Designing a minibinder against a Gp6-like head-tail connector protein

The target was a Gp6-like head-tail connector protein from Nitrobacteraceae.

Target sequence: MAETHSSEELINKAAAILGKYVPGEALGDVEHATIDRCIDDVIAEINKIVAIFDRNEIPNLVFETMARLVAIYAAAEFSNQPLDLMAVQQHEQRLRYLIAQTPTYEVLAVNYF

Starting binder sequence: SEPEILKAMIAYYRLVLLSLNLIAIALEREGSEEAKKLIKITEDFIYELNKMYLEVIKLLKEQ

Modelled complex:
Amino acid sequence: MAETHSSEELINKAAAILGKYVPGEALGDVEHATIDRCIDDVIAEINKIVAIFDRNEIPNLVFETMARLVAIYAAAEFSNQPLDLMAVQQHEQRLRYLIAQTPTYEVLAVNYF
Amino acid sequence: SEPEILKAMIAYYRLVLLSLNLIAIALEREGSEEAKKLIKITEDFIYELNKMYLEVIKLLKEQ
């Protein structure tokens, strides 16, 4: 299981982190579009750490950290406030640690990131 | 063609990217102004290597 997550799963996870997700209820169209757009911003930002080939196939290893980054980006959009750079840096450090802990065997196998 | 060469390139890139992220971790722990400059250089290098990595992956999947 090189398990991956869809962009919709990522949107739902980020919405849950933001306190906007209610099981059984759809996100508002504006909220969904805002969070969806932030995925592209996060992928571009973390390319200095790890590449995401397909935003609809997010590796399980990085999924939660990416969702937290998306939530940080979306929170700035929802509040019309500057991006919380300290929070971004903290989660980027987390992401780097996750990448660095990958066993050498898995790195040499062409299955992930 | 030789998809095995592309797979070897992918493995090499992944190993180098892992190593660069370990260096960045060590520099973050050191925390000096010199280390911060080296983190930036390391991140720029990771960014360029990730661009190459994505192109190699694209080529492999197109075979």

None of these binders was made or tested; all structures and binding effects are predictions.

Round 1 paired E43R and L54F in the binder's second helix. E43 had rested against target K48 and formed a salt bridge with target R96, while L54 touched target A51 and F53. Binding was predicted to weaken sharply, so the start remained the working design. The variant could not be placed reliably on the target. Charge repulsion at position 43 was plausible, but the two substitutions' effects could not be separated.

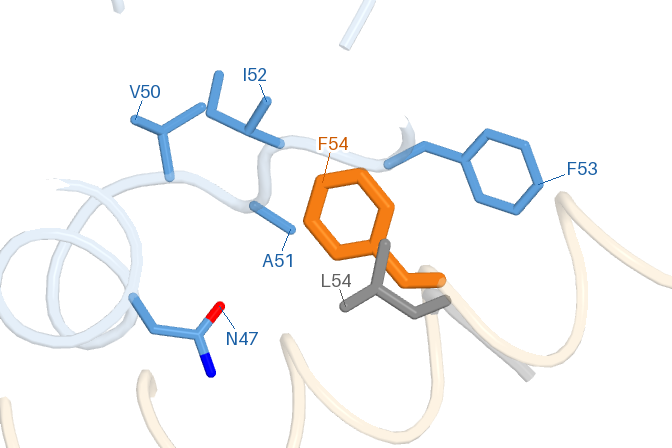
L54F overlaid on the earlier design's pose, with the old side chain gray, the new one orange, and target N47, V50, A51, I52 and F53 blue. Throughout, dashed lines are the polar contacts of just the one model drawn; some don't hold up in repeat predictions, and the text doesn't count them.

Round 2 tried K7E in the binder's first helix, where lysine had touched target V110. Predicted affinity was essentially unaltered, and K7 stayed. The glutamate found no lasting partner, suggesting that this position contributed little.

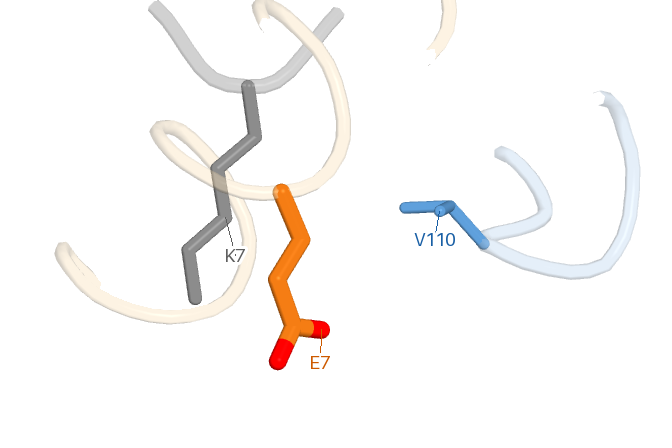
K7E beside target V110.

Round 3 combined L18S and L22K in the first helix. Both leucines had touched target A100, and L18 also reached target V107. Predicted affinity rose, and this became the working design. S18 hydrogen-bonded to the backbone of target A100, while K22 still lay against that residue. Polar side chains may have suited the exposed backbone there, though neither substitution was tried alone.

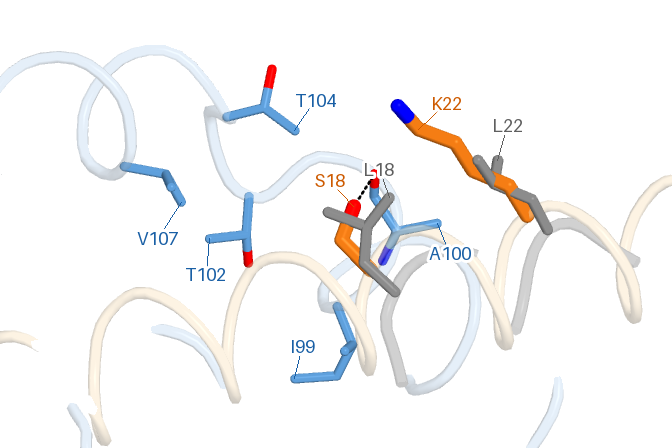
L18S and L22K with target I99, A100, T102, T104 and V107.

Round 4 made Y47E in the second helix, replacing a tyrosine that leaned on target N47. The computed change in binding was an increase, and the substitution was kept. E47 lay against target K48 instead, where a negative charge probably complemented the lysine, although no salt bridge appeared.

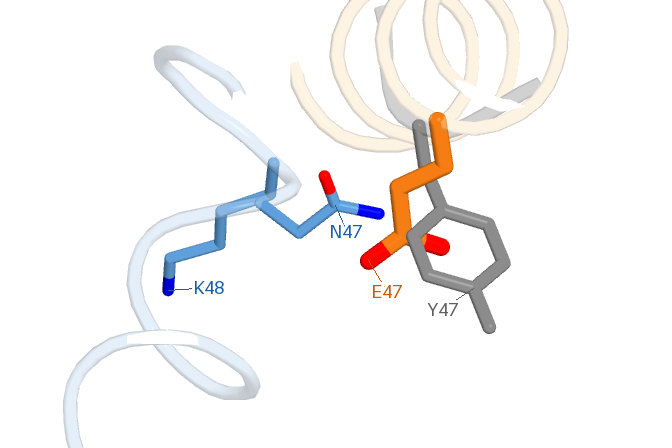
Y47E with target N47 and K48.

Round 5 introduced L15P in the first helix, where the working design's leucine had no consistent target contact. The result was improved predicted binding, and P15 was carried forward. The proline nestled against target P103 and L108, and binder R14 gained a hydrogen bond to the backbone of target I99. Proline usually strains a helix, but here its compact ring may have allowed a closer fit.

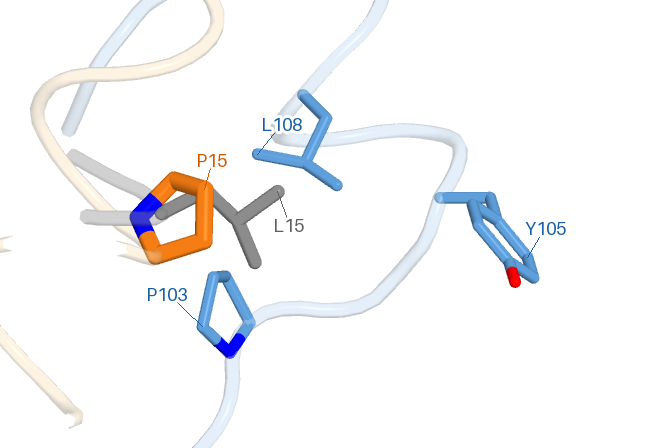
L15P with target P103, Y105 and L108.

Round 6 brought A24S and I25L into the first helix. Both original residues had touched target R96, and I25 also met target Y97. According to the prediction, the variant bound far worse than the working design, and it was dropped. S24 hydrogen-bonded to R96, but L25 no longer reached Y97. Either that loss or the larger, polar residue at position 24 could have been responsible.

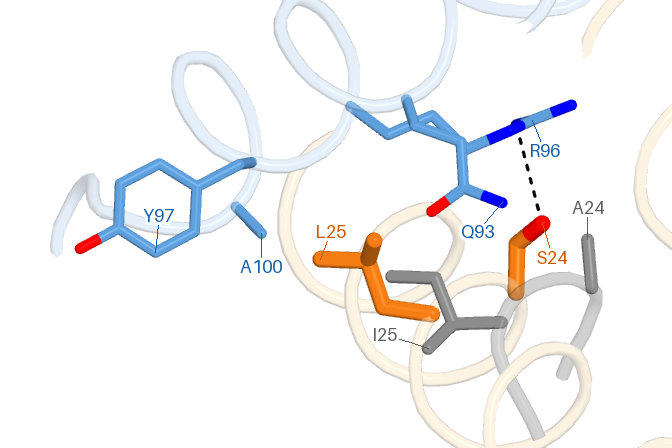
A24S and I25L with target Q93, R96, Y97 and A100.

Round 7 tried E43S, replacing the second-helix glutamate that engaged target K48 and R96. Binding was expected to weaken, so E43 stayed. Serine hydrogen-bonded to R96 but gave up the salt bridge and the K48 contact. A neutral side chain was apparently a poor stand-in for an acid beside these basic residues.

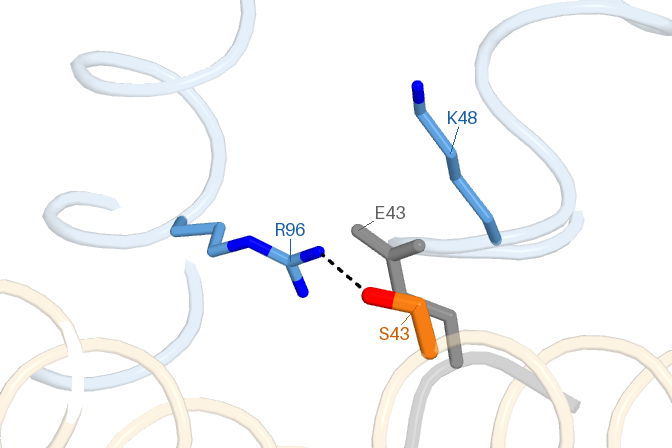
E43S with target K48 and R96.

Round 8 made L54I in the second helix, where leucine sat against target F53. Modelled affinity was about the same, and the working design kept L54. Isoleucine touched the same ring, suggesting that either aliphatic shape would serve.

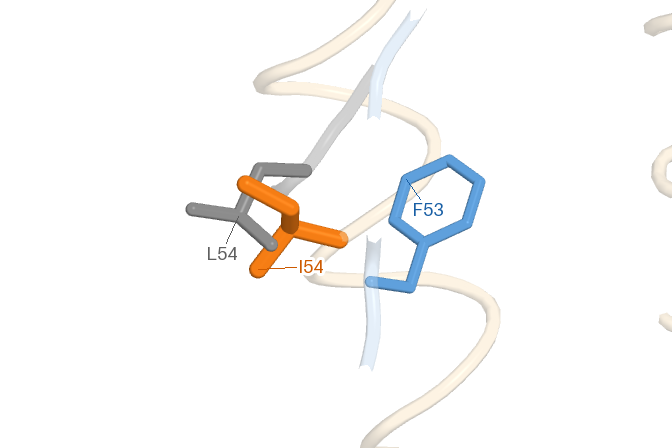
L54I beside target F53.

Round 9 combined P15L and E43F, one in each helix. P15 had touched target P103 and L108, and E43 had engaged target K48 and R96. Predicted affinity fell steeply, and both were discarded. No dependable bound structure emerged to explain why, although rounds 5 and 7 suggested that each substitution removed something useful.

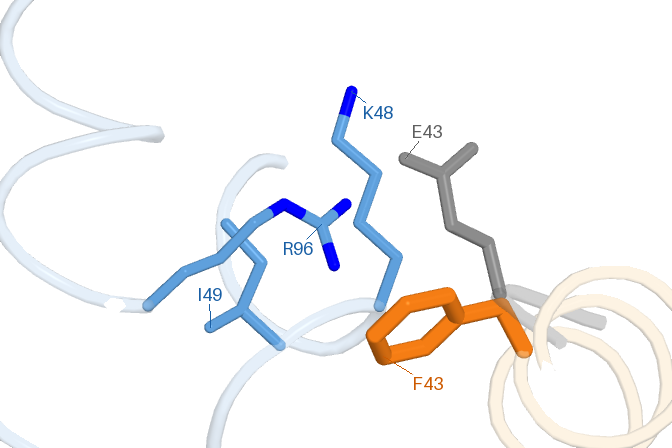
E43F with target K48, I49 and R96.

Round 10 paired N21F in the first helix with E47Q in the second. N21 had hydrogen-bonded to target R96 and the backbone of target I49, and also touched target I99 and A100; E47 lay against target K48. The computed change was a large decrease in binding, and neither was kept. F21 touched the same residues without the hydrogen bonds, while Q47 still met K48 but carried no charge. Either loss might have mattered.

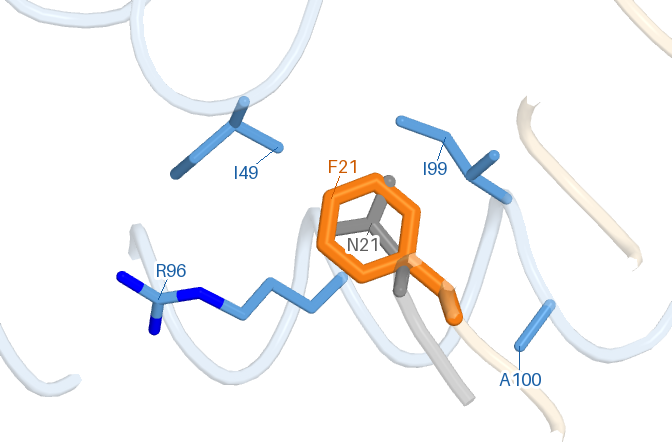
N21F with target I49, R96, I99 and A100.

Round 11 tried K22A with E47P. In the first helix, K22 had touched target A100 and hydrogen-bonded to target T102; in the second, E47 met target K48. The verdict was poorer predicted binding, leaving the working design unchanged. A22 only grazed A100 and made no bond to T102, while P47 touched target N47 and K48. The lost bond, the lost acid or a strained helix could each have contributed.

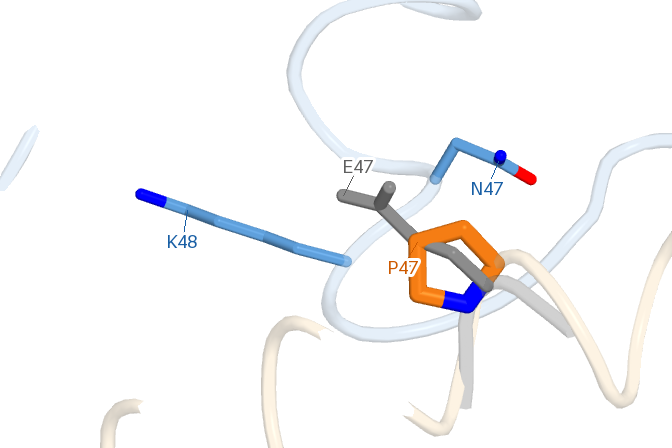
E47P with target N47 and K48.

Round 12 made Y13L in the first helix. The tyrosine had hydrogen-bonded to the backbone of target A51 and rested against target F53 and F113. The variant was predicted to bind far worse than the working design and was set aside. Leucine held no stable contact, and the binder shifted on the target, suggesting that the tyrosine had helped anchor it.

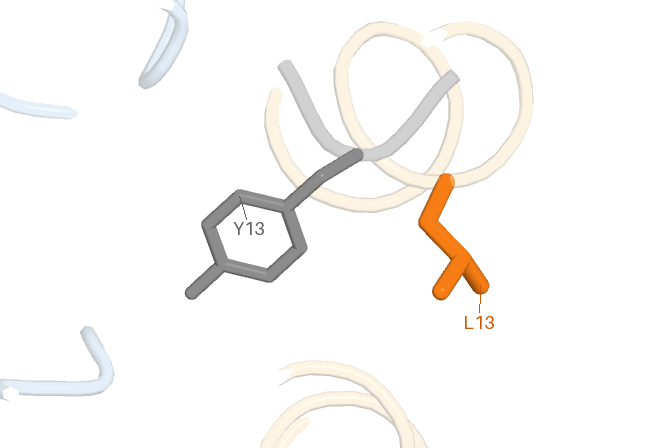
Y13L with the old binder overlaid on the new pose and no target residue near enough to draw.

Round 13 introduced A24Q in the first helix, where alanine sat against target R96. With glutamine there, binding was expected to weaken greatly, so A24 stayed. Q24 still touched R96, so the local contacts did not explain the drop. Farther away, binder I10 lost target Y112 and binder R14 lost target I99, hinting that extra bulk disturbed the seating of the helix.

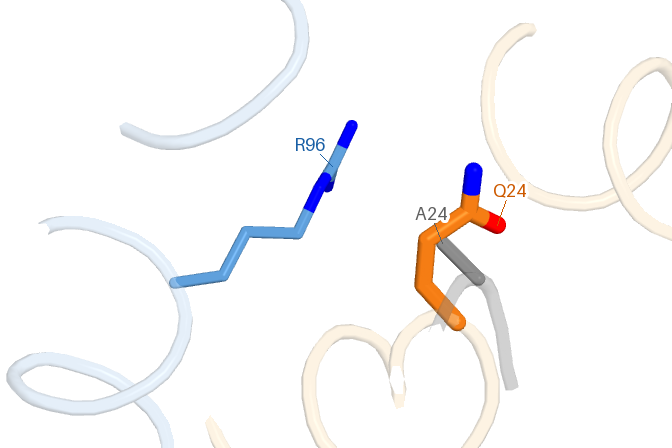
A24Q beside target R96.

Round 14 tried N21F alone, replacing the first-helix asparagine that bonded to target I49 and R96. Predicted affinity was severely compromised, and N21 was retained. The ring touched target I49, R96, I99 and A100 but could not hydrogen-bond, so this site probably needed a small polar group. N21F could thus account for round 10, leaving the effect of E47Q unknown.

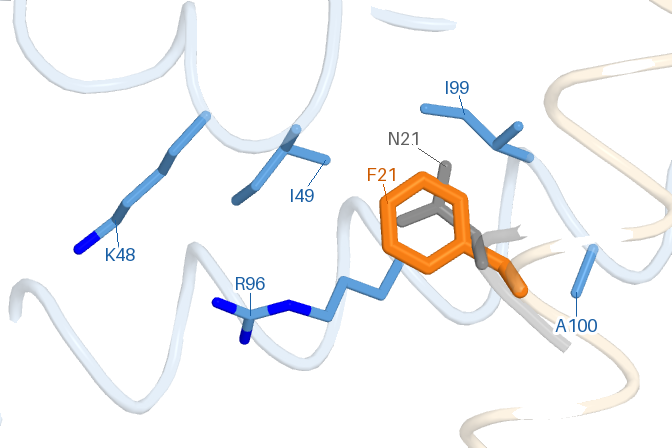
N21F with target K48, I49, R96, I99 and A100.

Round 15 combined R14Y and S18I in the first helix. R14 had hydrogen-bonded to the target backbone at I99 and Q101 and touched target P103, Y112 and F113. S18 had bonded to that backbone at A100 and Q101. Predicted affinity fell, and the pair was dropped. Y14 found no steady partner, while I18 merely rested against target I99 and A100. Losing the backbone bonds was the likely cost, though neither substitution could be singled out.

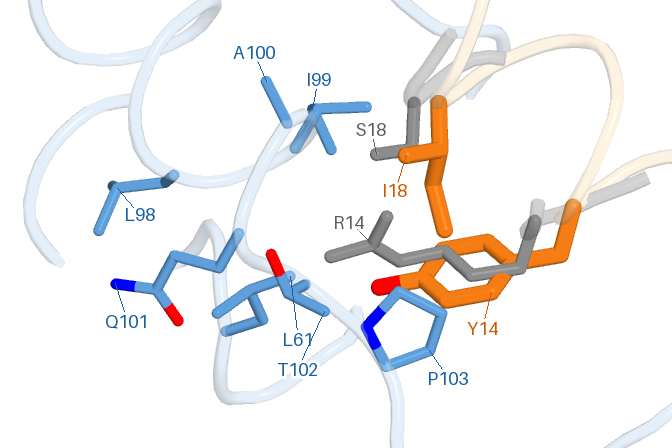
R14Y and S18I with target L61, L98, I99, A100, Q101, T102 and P103.

Round 16 made E43K, reversing the charge of the second-helix residue that touched target K48 and paired with target R96. Computed binding decreased sharply, and E43 stayed. As with arginine in round 1, the variant had no reliable placement on the target, consistent with repulsion between positive charges.

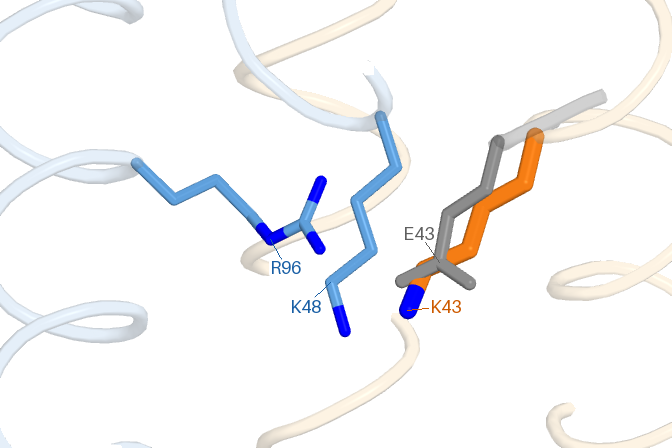
E43K overlaid on the earlier design's pose, with target K48 and R96.

The best design overall was the one from round 5, carrying L15P, L18S, L22K and Y47E. It was predicted to bind far better than the start, and its interface was modelled with confidence.

Final binder sequence: SEPEILKAMIAYYRPVLSSLNKIAIALEREGSEEAKKLIKITEDFIEELNKMYLEVIKLLKEQ

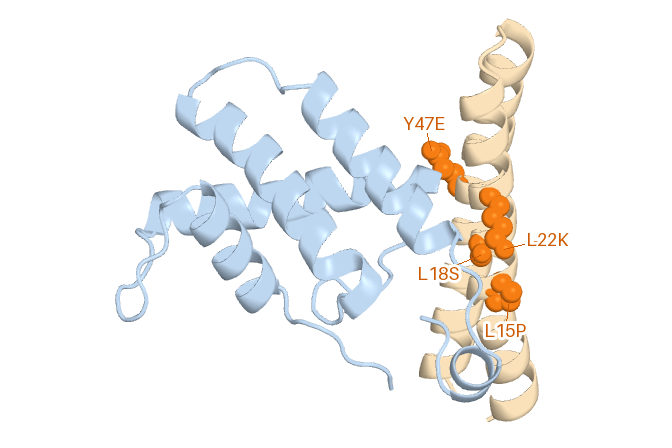
The final complex, with the target pale blue, the binder pale orange, and side chains that differ from the start as orange spheres.

The predictions favored acidic binder residues facing target K48 and R96. The clearest case was E43, with E47 also beside K48 and E28, which was never varied, forming a salt bridge to R96. Around that arginine, they preferred a hydrogen-bonding asparagine at binder position 21 and a small alanine at 24, with I25 reaching target Y97.

Along target I99 to T102, the favored design offered hydrogen-bond donors at R14, S18 and K22, though these were only changed in pairs, and a compact P15 met target P103 and L108. Target F53 was best served by binder Y13, with its aromatic ring and nearby backbone bond, together with leucine or isoleucine at binder position 54. Binder position 7 seemed to matter little. The predictions argued against a neutral or, especially, a positive residue at 43, added bulk at 21 or 24, and trading away Y13 or the side chains that bonded to the target's backbone.